Nanobody design against a bacterial DUF4911 domain-containing protein

Target sequence: MIFKLIDDNKKVKMVKKYYKLKRKDISIIQFIIEGYEGMATVTTTDPRAAIIQVSIIPDFLSEIKNVINDLKNKYQMEEINYPEKQQQV

Starting nanobody, numbered sequentially along the chain: QVKLEESGGGLVQAGGSLRLSCAASGSTSSIELMGWFRQAPGKEREFVADIESGDGTTYYADSVKGRFTIYRDNYKNTVYLQMNSLKPEDTAVYYCNAFDRSTNRFYWGQGTQVTVSS

Co-folded model of the target and the binder:
Amino acid sequence: MIFKLIDDNKKVKMVKKYYKLKRKDISIIQFIIEGYEGMATVTTTDPRAAIIQVSIIPDFLSEIKNVINDLKNKYQMEEINYPEKQQQV
Amino acid sequence: QVKLEESGGGLVQAGGSLRLSCAASGSTSSIELMGWFRQAPGKEREFVADIESGDGTTYYADSVKGRFTIYRDNYKNTVYLQMNSLKPEDTAVYYCNAFDRSTNRFYWGQGTQVTVSS
């Protein structure tokens, strides 16, 4: 079902959010968020700086925001502005 | 694409020792970090230790410092966790994981049970 929704919707535009974590928490956060199958993917932009990208299907943005807000109660997660700054530095 | 196989778990008396192994196979050339987590019944999975493939830098949870040692073989495809002075609170399923730079993702093993009897 999710693949049909992606094919019918604005699949060209994922919502990307970046977070600074503790290094020890990266793999746990990936595991938890991706447990909500088909809503988001987590990749690690910089494992030493503990920066992750959460790529969210727009239709599930509210659900994933709720998951992240719950995770912030247990884990240090700081939303950051990341990708375009490397080009300017 | 990366597969992880843990082994070495078992039953041991408090004060004893075990060595866990985690063998990586498949596309292993891009693995930059391997480590161990554990999960006791009714608790959340928690970090134990990890080791970087590049410079071999290690990190440990405070609860295991001085008792556990993580190290790898010369080929960097197998990581070990030497667990000394084991306590009943170390009882858990121990999971290996690895970070693969080619996918920018962590991969997990199936876990191995460690039971420490008092």
């Amino acid at each position: 079902m999710i693949f049909k929704l992606i094919d019918d919707n604005k699949k060209v535009k994922m919502v990307k959010k970046y977070y600074k974590l503790k290094r020890k928490d990266i793999s746990i956060i990936q595991f938890i968020i991706e447990g909500y199958e088909g809503m988001a993917t987590v990749t690690t932009t910089d494992p030493r700086a503990a920066i992750i990208q959460v790529s969210i299907i727009p239709d599930f943005l509210s659900e994933i925001k709720n998951v992240i807000n719950d995770l912030k109660n247990k884990y240090q997660m700081e939303e950051i502005n990341y990708p375009e700054k490397q080009q300017q530095v | 694409q990366v597969k992880l196989e843990e082994s070495g778990g078992g039953l041991v008396q408090a004060g004893g020792s075990l060595r866990l192994s985690c063998a990586a196979s498949g596309s292993t050339s891009s693995i930059e970090l391997m480590g161990w987590f554990r999960q006791a019944p009714g608790k959340e999975r928690e970090f134990v230790a990890d080791i970087e493939s590049g410079d071999g830098t290690t990190y440990y949870a405070d609860s295991v410092k001085g008792r556990f040692t993580i190290y790898r073989d010369n080929y960097k495809n197998t990581v070990y966790l030497q667990m000394n002075s084991l306590k009943p609170e170390d009882t858990a399923v121990y999971y290996c994981n690895a970070f693969d730079r080619s996918t920018n993702r962590f991969y997990w093993g199936q876990g191995t049970q460690v039971t420490v009897s008092s």

No experiment stands behind these structures or binding outcomes; all are computed predictions.

Trial 1. Is the variant with Arg105→Lys and Phe106→Leu, both in CDR3, a stronger binder than the starting sequence? Prediction: No, far weaker. Arg105 forms a salt bridge with target Glu34 and a hydrogen bond to the backbone of target Val42. Phe106 rests against target Ile26 and Ser27, while its backbone bonds to target Gln30. The variant cannot be placed reliably. Lysine keeps the charge, so losing the ring may matter more, though neither edit is tested alone. The start remains the parent sequence, the best design so far.

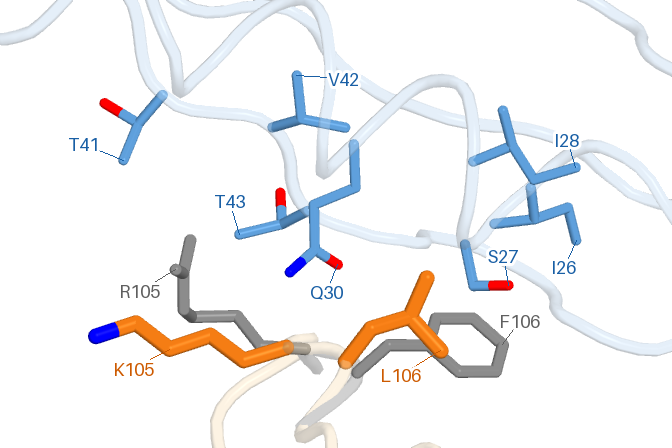
Phe106→Leu and Arg105→Lys laid onto the parent pose near target Ile26, Ser27 and Val42, with old side chains gray, new ones orange and target residues blue. These views use one predicted model apiece and draw its polar contacts as dashes; some don't hold up in repeat predictions, and the text doesn't count them.

Trial 2. Do Phe99→Tyr and Phe106→Ser in CDR3 make a weaker or stronger partner for the target? Prediction: Much weaker, it appears. Phe99 normally lies against target Thr44 and Pro47. Tyrosine adds a hydroxyl there, while serine removes most of the bulk at 106. Either could disturb the packing, but the model settles on no dependable arrangement. Both edits are dropped.

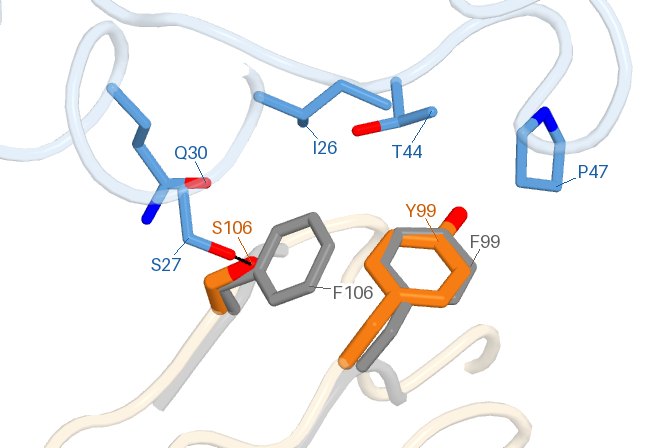
Phe106→Ser and Phe99→Tyr with target Ile26, Ser27, Thr44 and Pro47.

Trial 3. Any binding penalty from Leu33→Trp in CDR1 with Arg101→Leu and Arg105→His in CDR3? Prediction: Yes, a large one. Leu33 only grazes target Arg23, whereas tryptophan presses against it and target Pro47. However, Leu101 keeps little of arginine's contact with that proline. His105 hydrogen-bonds to target Gln30 and Glu34 but loses the salt bridge and the bond to Val42, probably a poor exchange. The parent sequence stays.

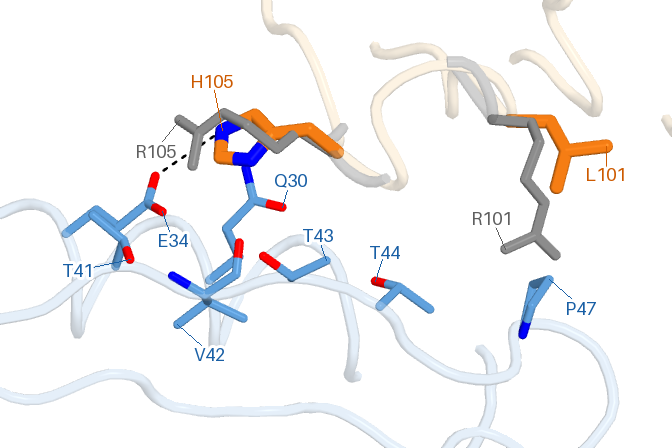
Arg105→His and Arg101→Leu with target Gln30, Glu34, Val42 and Pro47.

Trial 4. Does Tyr59→Trp in CDR2, with Arg101→Tyr and Phe106→Tyr, give a stronger binder? Prediction: No, a far weaker one. Tyr59 sits against target Arg23, and Arg101 against target Pro47. Larger or added rings might crowd these sites, but the variant's placement is too uncertain to identify a cause. Nothing carries forward.

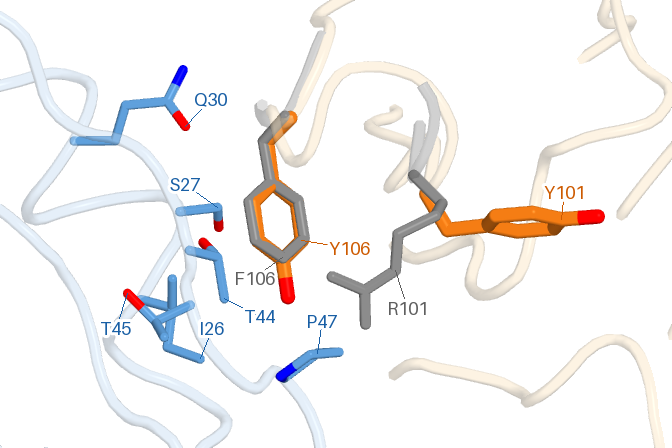
Phe106→Tyr and Arg101→Tyr with target Ile26, Ser27 and Pro47.

Trial 5. Is the variant with Asp50→Glu in CDR2 and Asn97→Gly in CDR3 a weaker or stronger partner? Prediction: Far weaker, it appears. Asp50 pairs with the positive charge of target Arg23, and Asn97 hydrogen-bonds to target Ser27. Glutamate lengthens the acid, while glycine removes the bonding side chain and may loosen the loop. No trustworthy complex emerges, and the edits are discarded.

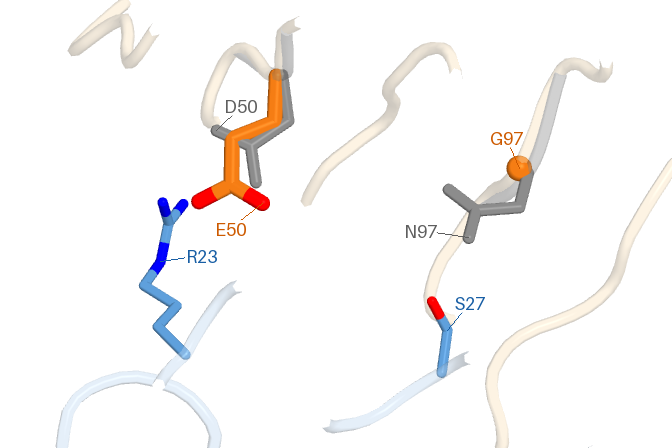
Asp50→Glu and Asn97→Gly laid onto the parent pose beside target Arg23 and Ser27.

Trial 6. Any penalty from Glu52→Tyr in CDR2 with Phe99→Lys and Phe106→Leu? Prediction: Yes, a heavy one. The edits remove Glu52's salt bridge to target Arg23 and both CDR3 phenylalanine rings, putting a charge where one met target Thr44 and Pro47. Lost packing is a plausible cause, though the new binding arrangement is unresolved. The parent sequence is unchanged.

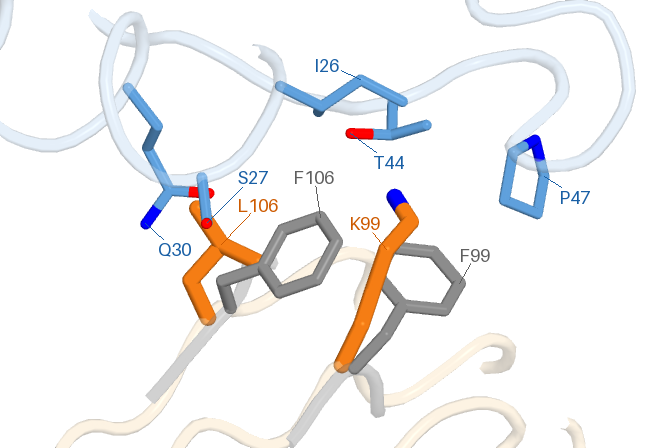
Phe106→Leu and Phe99→Lys laid onto the parent pose near target Ile26, Ser27, Thr44 and Pro47.

Trial 7. Is the Tyr59→Phe, Arg101→Met and Phe106→Tyr variant a stronger binder? Prediction: No, weaker. Phe59 still meets target Arg23, and Tyr106 preserves phenylalanine's contacts. Met101, however, has no lasting hold on the target. The lost contact with target Pro47 is the visible suspect, although it is not isolated. These edits are left behind.

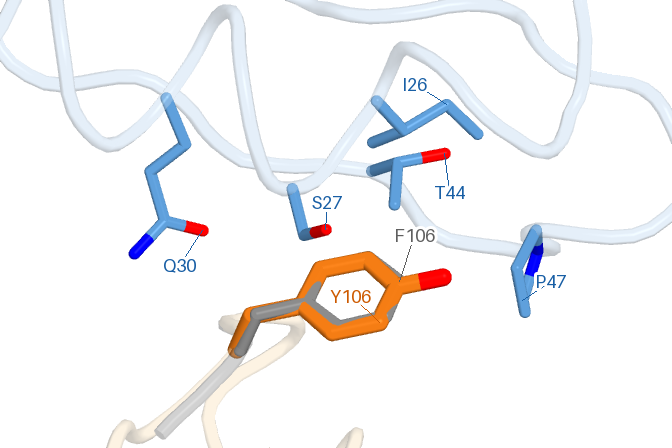
Phe106→Tyr with target Ile26, Ser27 and Gln30.

Trial 8. Do Leu33→His and Asp50→Glu make a weaker or stronger partner? Prediction: Weaker, it appears. Histidine brushes target Arg23 as leucine does, and glutamate keeps the salt bridge to it. The contacts do not explain the decline, and the parent sequence is kept.

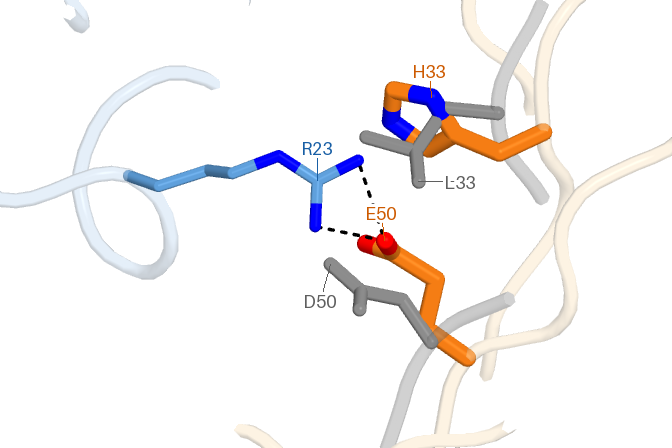
Asp50→Glu and Leu33→His beside target Arg23.

Trial 9. Any penalty from Glu52→Phe and Asp55→Tyr in CDR2? Prediction: None; it's a bonus. Position 52 trades its salt bridge with target Arg23 for a ring lying against both Arg23 and Arg48. Arginine's flat charged group and long stem suit aromatic neighbours, which may explain the gain. Position 55 makes no consistent contact before or after. This variant becomes the parent sequence.

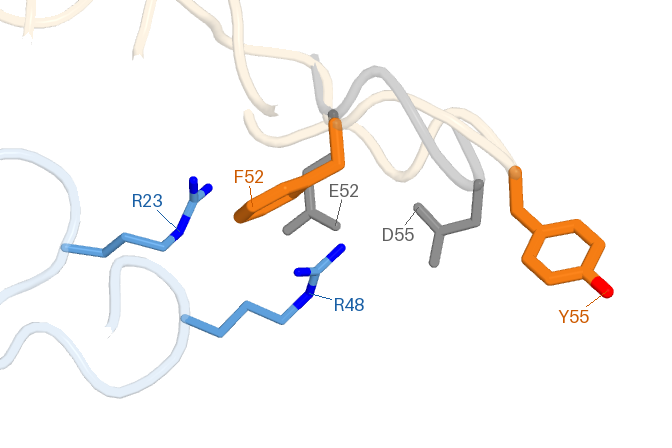
Glu52→Phe and Asp55→Tyr with target Arg23 and Arg48.

Trial 10. Is the Tyr59→Arg and Phe106→Gln variant a stronger binder than the new parent sequence? Prediction: No, weaker. Arg59 touches target Arg48 and bonds to its backbone, but brings positive charge close to both target arginines. Gln106 keeps contact with target Ile26 and bonds to Arg23's backbone, leaving Ser27 and Gln30. The nanobody shifts, and despite new contacts from its Leu33 and Phe37, three framework contacts break: Phe37 with target Ile28, Glu44 with target Lys74, and Phe47 with target Lys24. Repulsion and the missing ring may both contribute. Neither edit is retained.

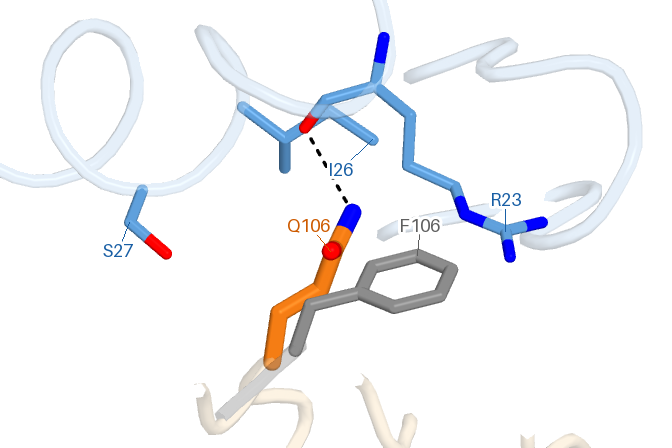
Phe106→Gln near target Arg23, Ile26 and Ser27, with the old binder laid onto the new pose.

Trial 11. Do the CDR3 edits Asn97→Leu, Phe99→Gln and Thr103→Leu make a weaker or stronger partner? Prediction: Much weaker, it appears. Leucine cannot reproduce Asn97's hydrogen bond to target Ser27, and glutamine lacks Phe99's broad nonpolar face. Thr103 only skims target Thr43, so the other edits seem likelier causes, though the variant has no reliable position to inspect. The parent sequence stands.

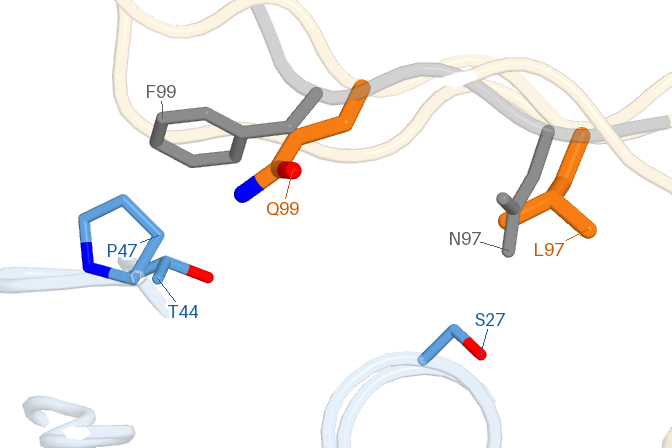
Phe99→Gln and Asn97→Leu with target Ser27, Thr44 and Pro47.

Trial 12. Any penalty from Arg105→Lys and Phe106→Tyr? Prediction: None; binding improves. Lysine preserves the links to target Glu34 and Val42. Tyrosine keeps phenylalanine's contacts and also reaches target Thr44, a possible source of the gain. Each edit appears in earlier losing combinations, so those losses may reflect the accompanying edits or the different parent sequence. Both are carried forward.

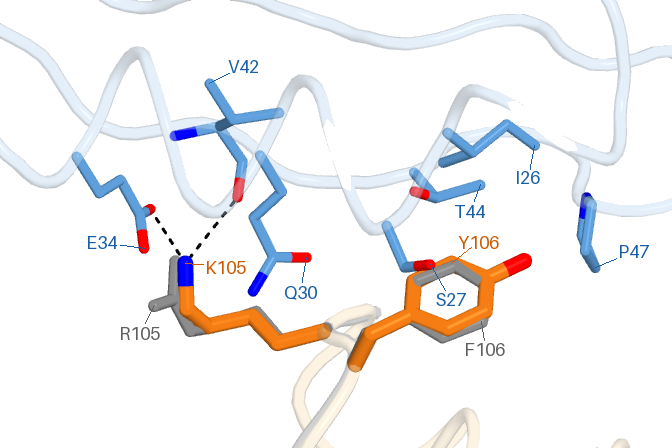
Phe106→Tyr and Arg105→Lys with target Ile26, Ser27, Glu34, Val42 and Thr44.

Trial 13. Is the Phe99→Asn and Tyr106→Glu variant a stronger binder? Prediction: No, far weaker. With both rings replaced by polar side chains, the nanobody sits differently. Asn99 leaves target Thr44 and Pro47 and just brushes Lys74, while Glu106 holds no stable contact. The rings probably help seat CDR3, and the parent sequence keeps them.

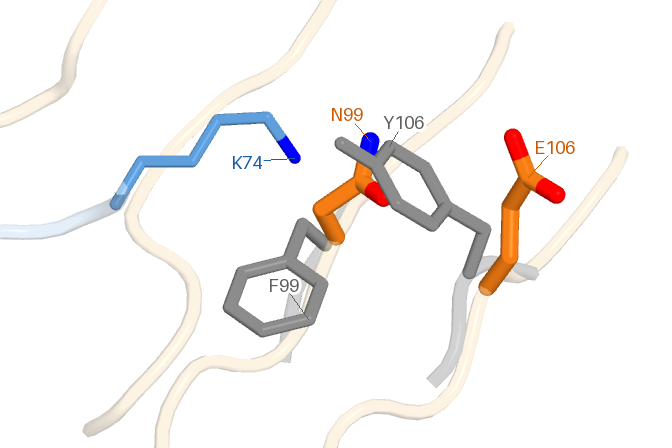
Tyr106→Glu and Phe99→Asn with target Lys74, the old binder laid onto the new pose.

Trial 14. Do Phe52→His and Tyr59→Asn make a weaker or stronger partner? Prediction: Far weaker, it appears. Phe52 lies against target Arg23 and Arg48, and Tyr59 against Arg23. Neither smaller, more polar replacement maintains contact, suggesting that these arginines favor broad aromatic surfaces. The edits are dropped.

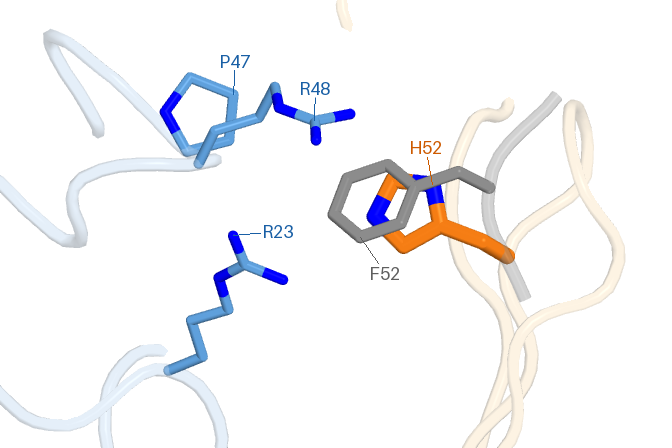
Phe52→His with target Arg23, Pro47 and Arg48.

Trial 15. Any penalty from Phe99→Leu and Asn104→Gly in CDR3? Prediction: Yes, a large one. Leucine still meets target Thr44 and Pro47. Glycine keeps the backbone-to-backbone hydrogen bond with target Thr44 but loses asparagine's contact with Thr43, and the binder's Tyr106 also loses touch with Thr44. Thinner packing and a more flexible loop could both be responsible. The parent sequence stays.

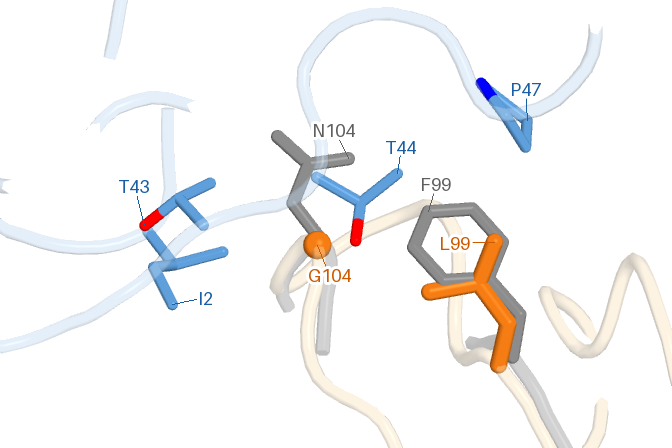
Asn104→Gly and Phe99→Leu with target Thr43, Thr44 and Pro47.

Trial 16. Does the CDR2 combination Phe52→Tyr, Tyr55→Asp and Thr57→Ile give a stronger binder? Prediction: Yes, stronger. Tyr52 keeps the ring against both target arginines and adds a hydrogen bond to Arg23. The restored Asp55 now forms a salt bridge with target Arg48, which neither Tyr55 nor the original aspartate makes. Ile57 lightly touches Arg48, where threonine has no regular contact. The new polar bonds plausibly help, though no edit is isolated. All three are kept.

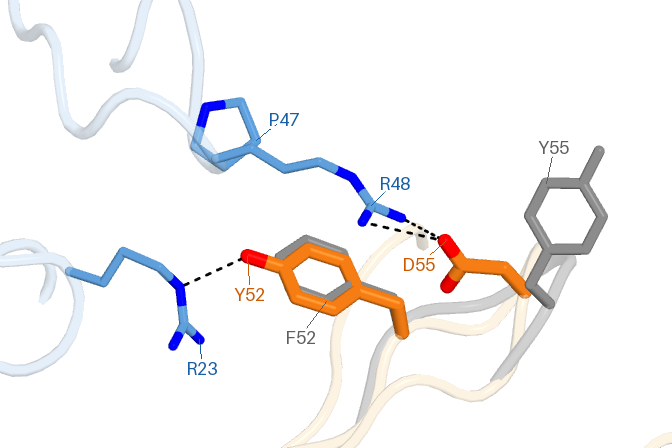
Phe52→Tyr and Tyr55→Asp with target Arg23, Pro47 and Arg48.

The trial 16 variant is the overall best, predicted to bind far better than the start and with a confidently modelled interface. Its net edits are Glu52→Tyr, Thr57→Ile, Arg105→Lys and Phe106→Tyr.

Final sequence: QVKLEESGGGLVQAGGSLRLSCAASGSTSSIELMGWFRQAPGKEREFVADIYSGDGITYYADSVKGRFTIYRDNYKNTVYLQMNSLKPEDTAVYYCNAFDRSTNKYYWGQGTQVTVSS

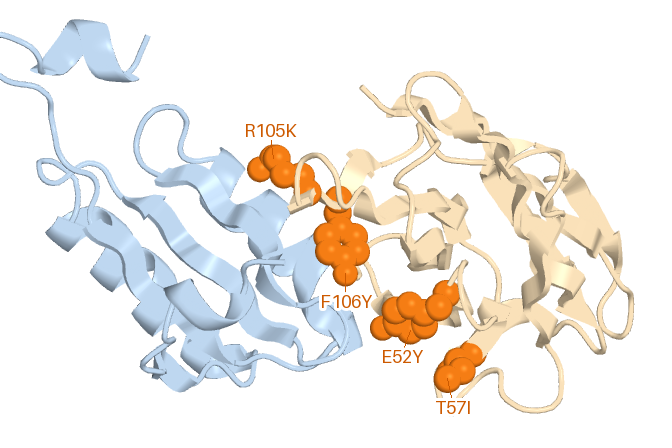
The final complex, with the target pale blue, the binder pale orange and side chains that differ from the start as orange spheres.

The predictions favor surrounding target Arg23 and Arg48 with aromatic rings and acids from CDR2: Tyr52 and Tyr59 for packing, Asp50 and Asp55 for salt bridges.

In CDR3, they favor Phe99 against target Thr44 and Pro47, an aromatic residue at 106 against target Ile26 and Ser27, and a positive side chain at 105 facing target Glu34. Asn97 bonds to target Ser27, Asn104 lies along target Thr43 and Thr44, and Arg101 bonds to the backbone of target Thr45 in the final model. The framework's Phe37, Glu44, Phe47 and Trp108, never edited, meet target Ile28, Lys74, Lys24 and Ser27 respectively.

The predictions disfavor variants that remove the rings at 99 or 106, shrink both CDR2 rings, put positive charge at 59, lengthen Asp50, or replace Asn97, Arg101 or Asn104. Because every trial combines edits, these preferences are inferences from groups of changes.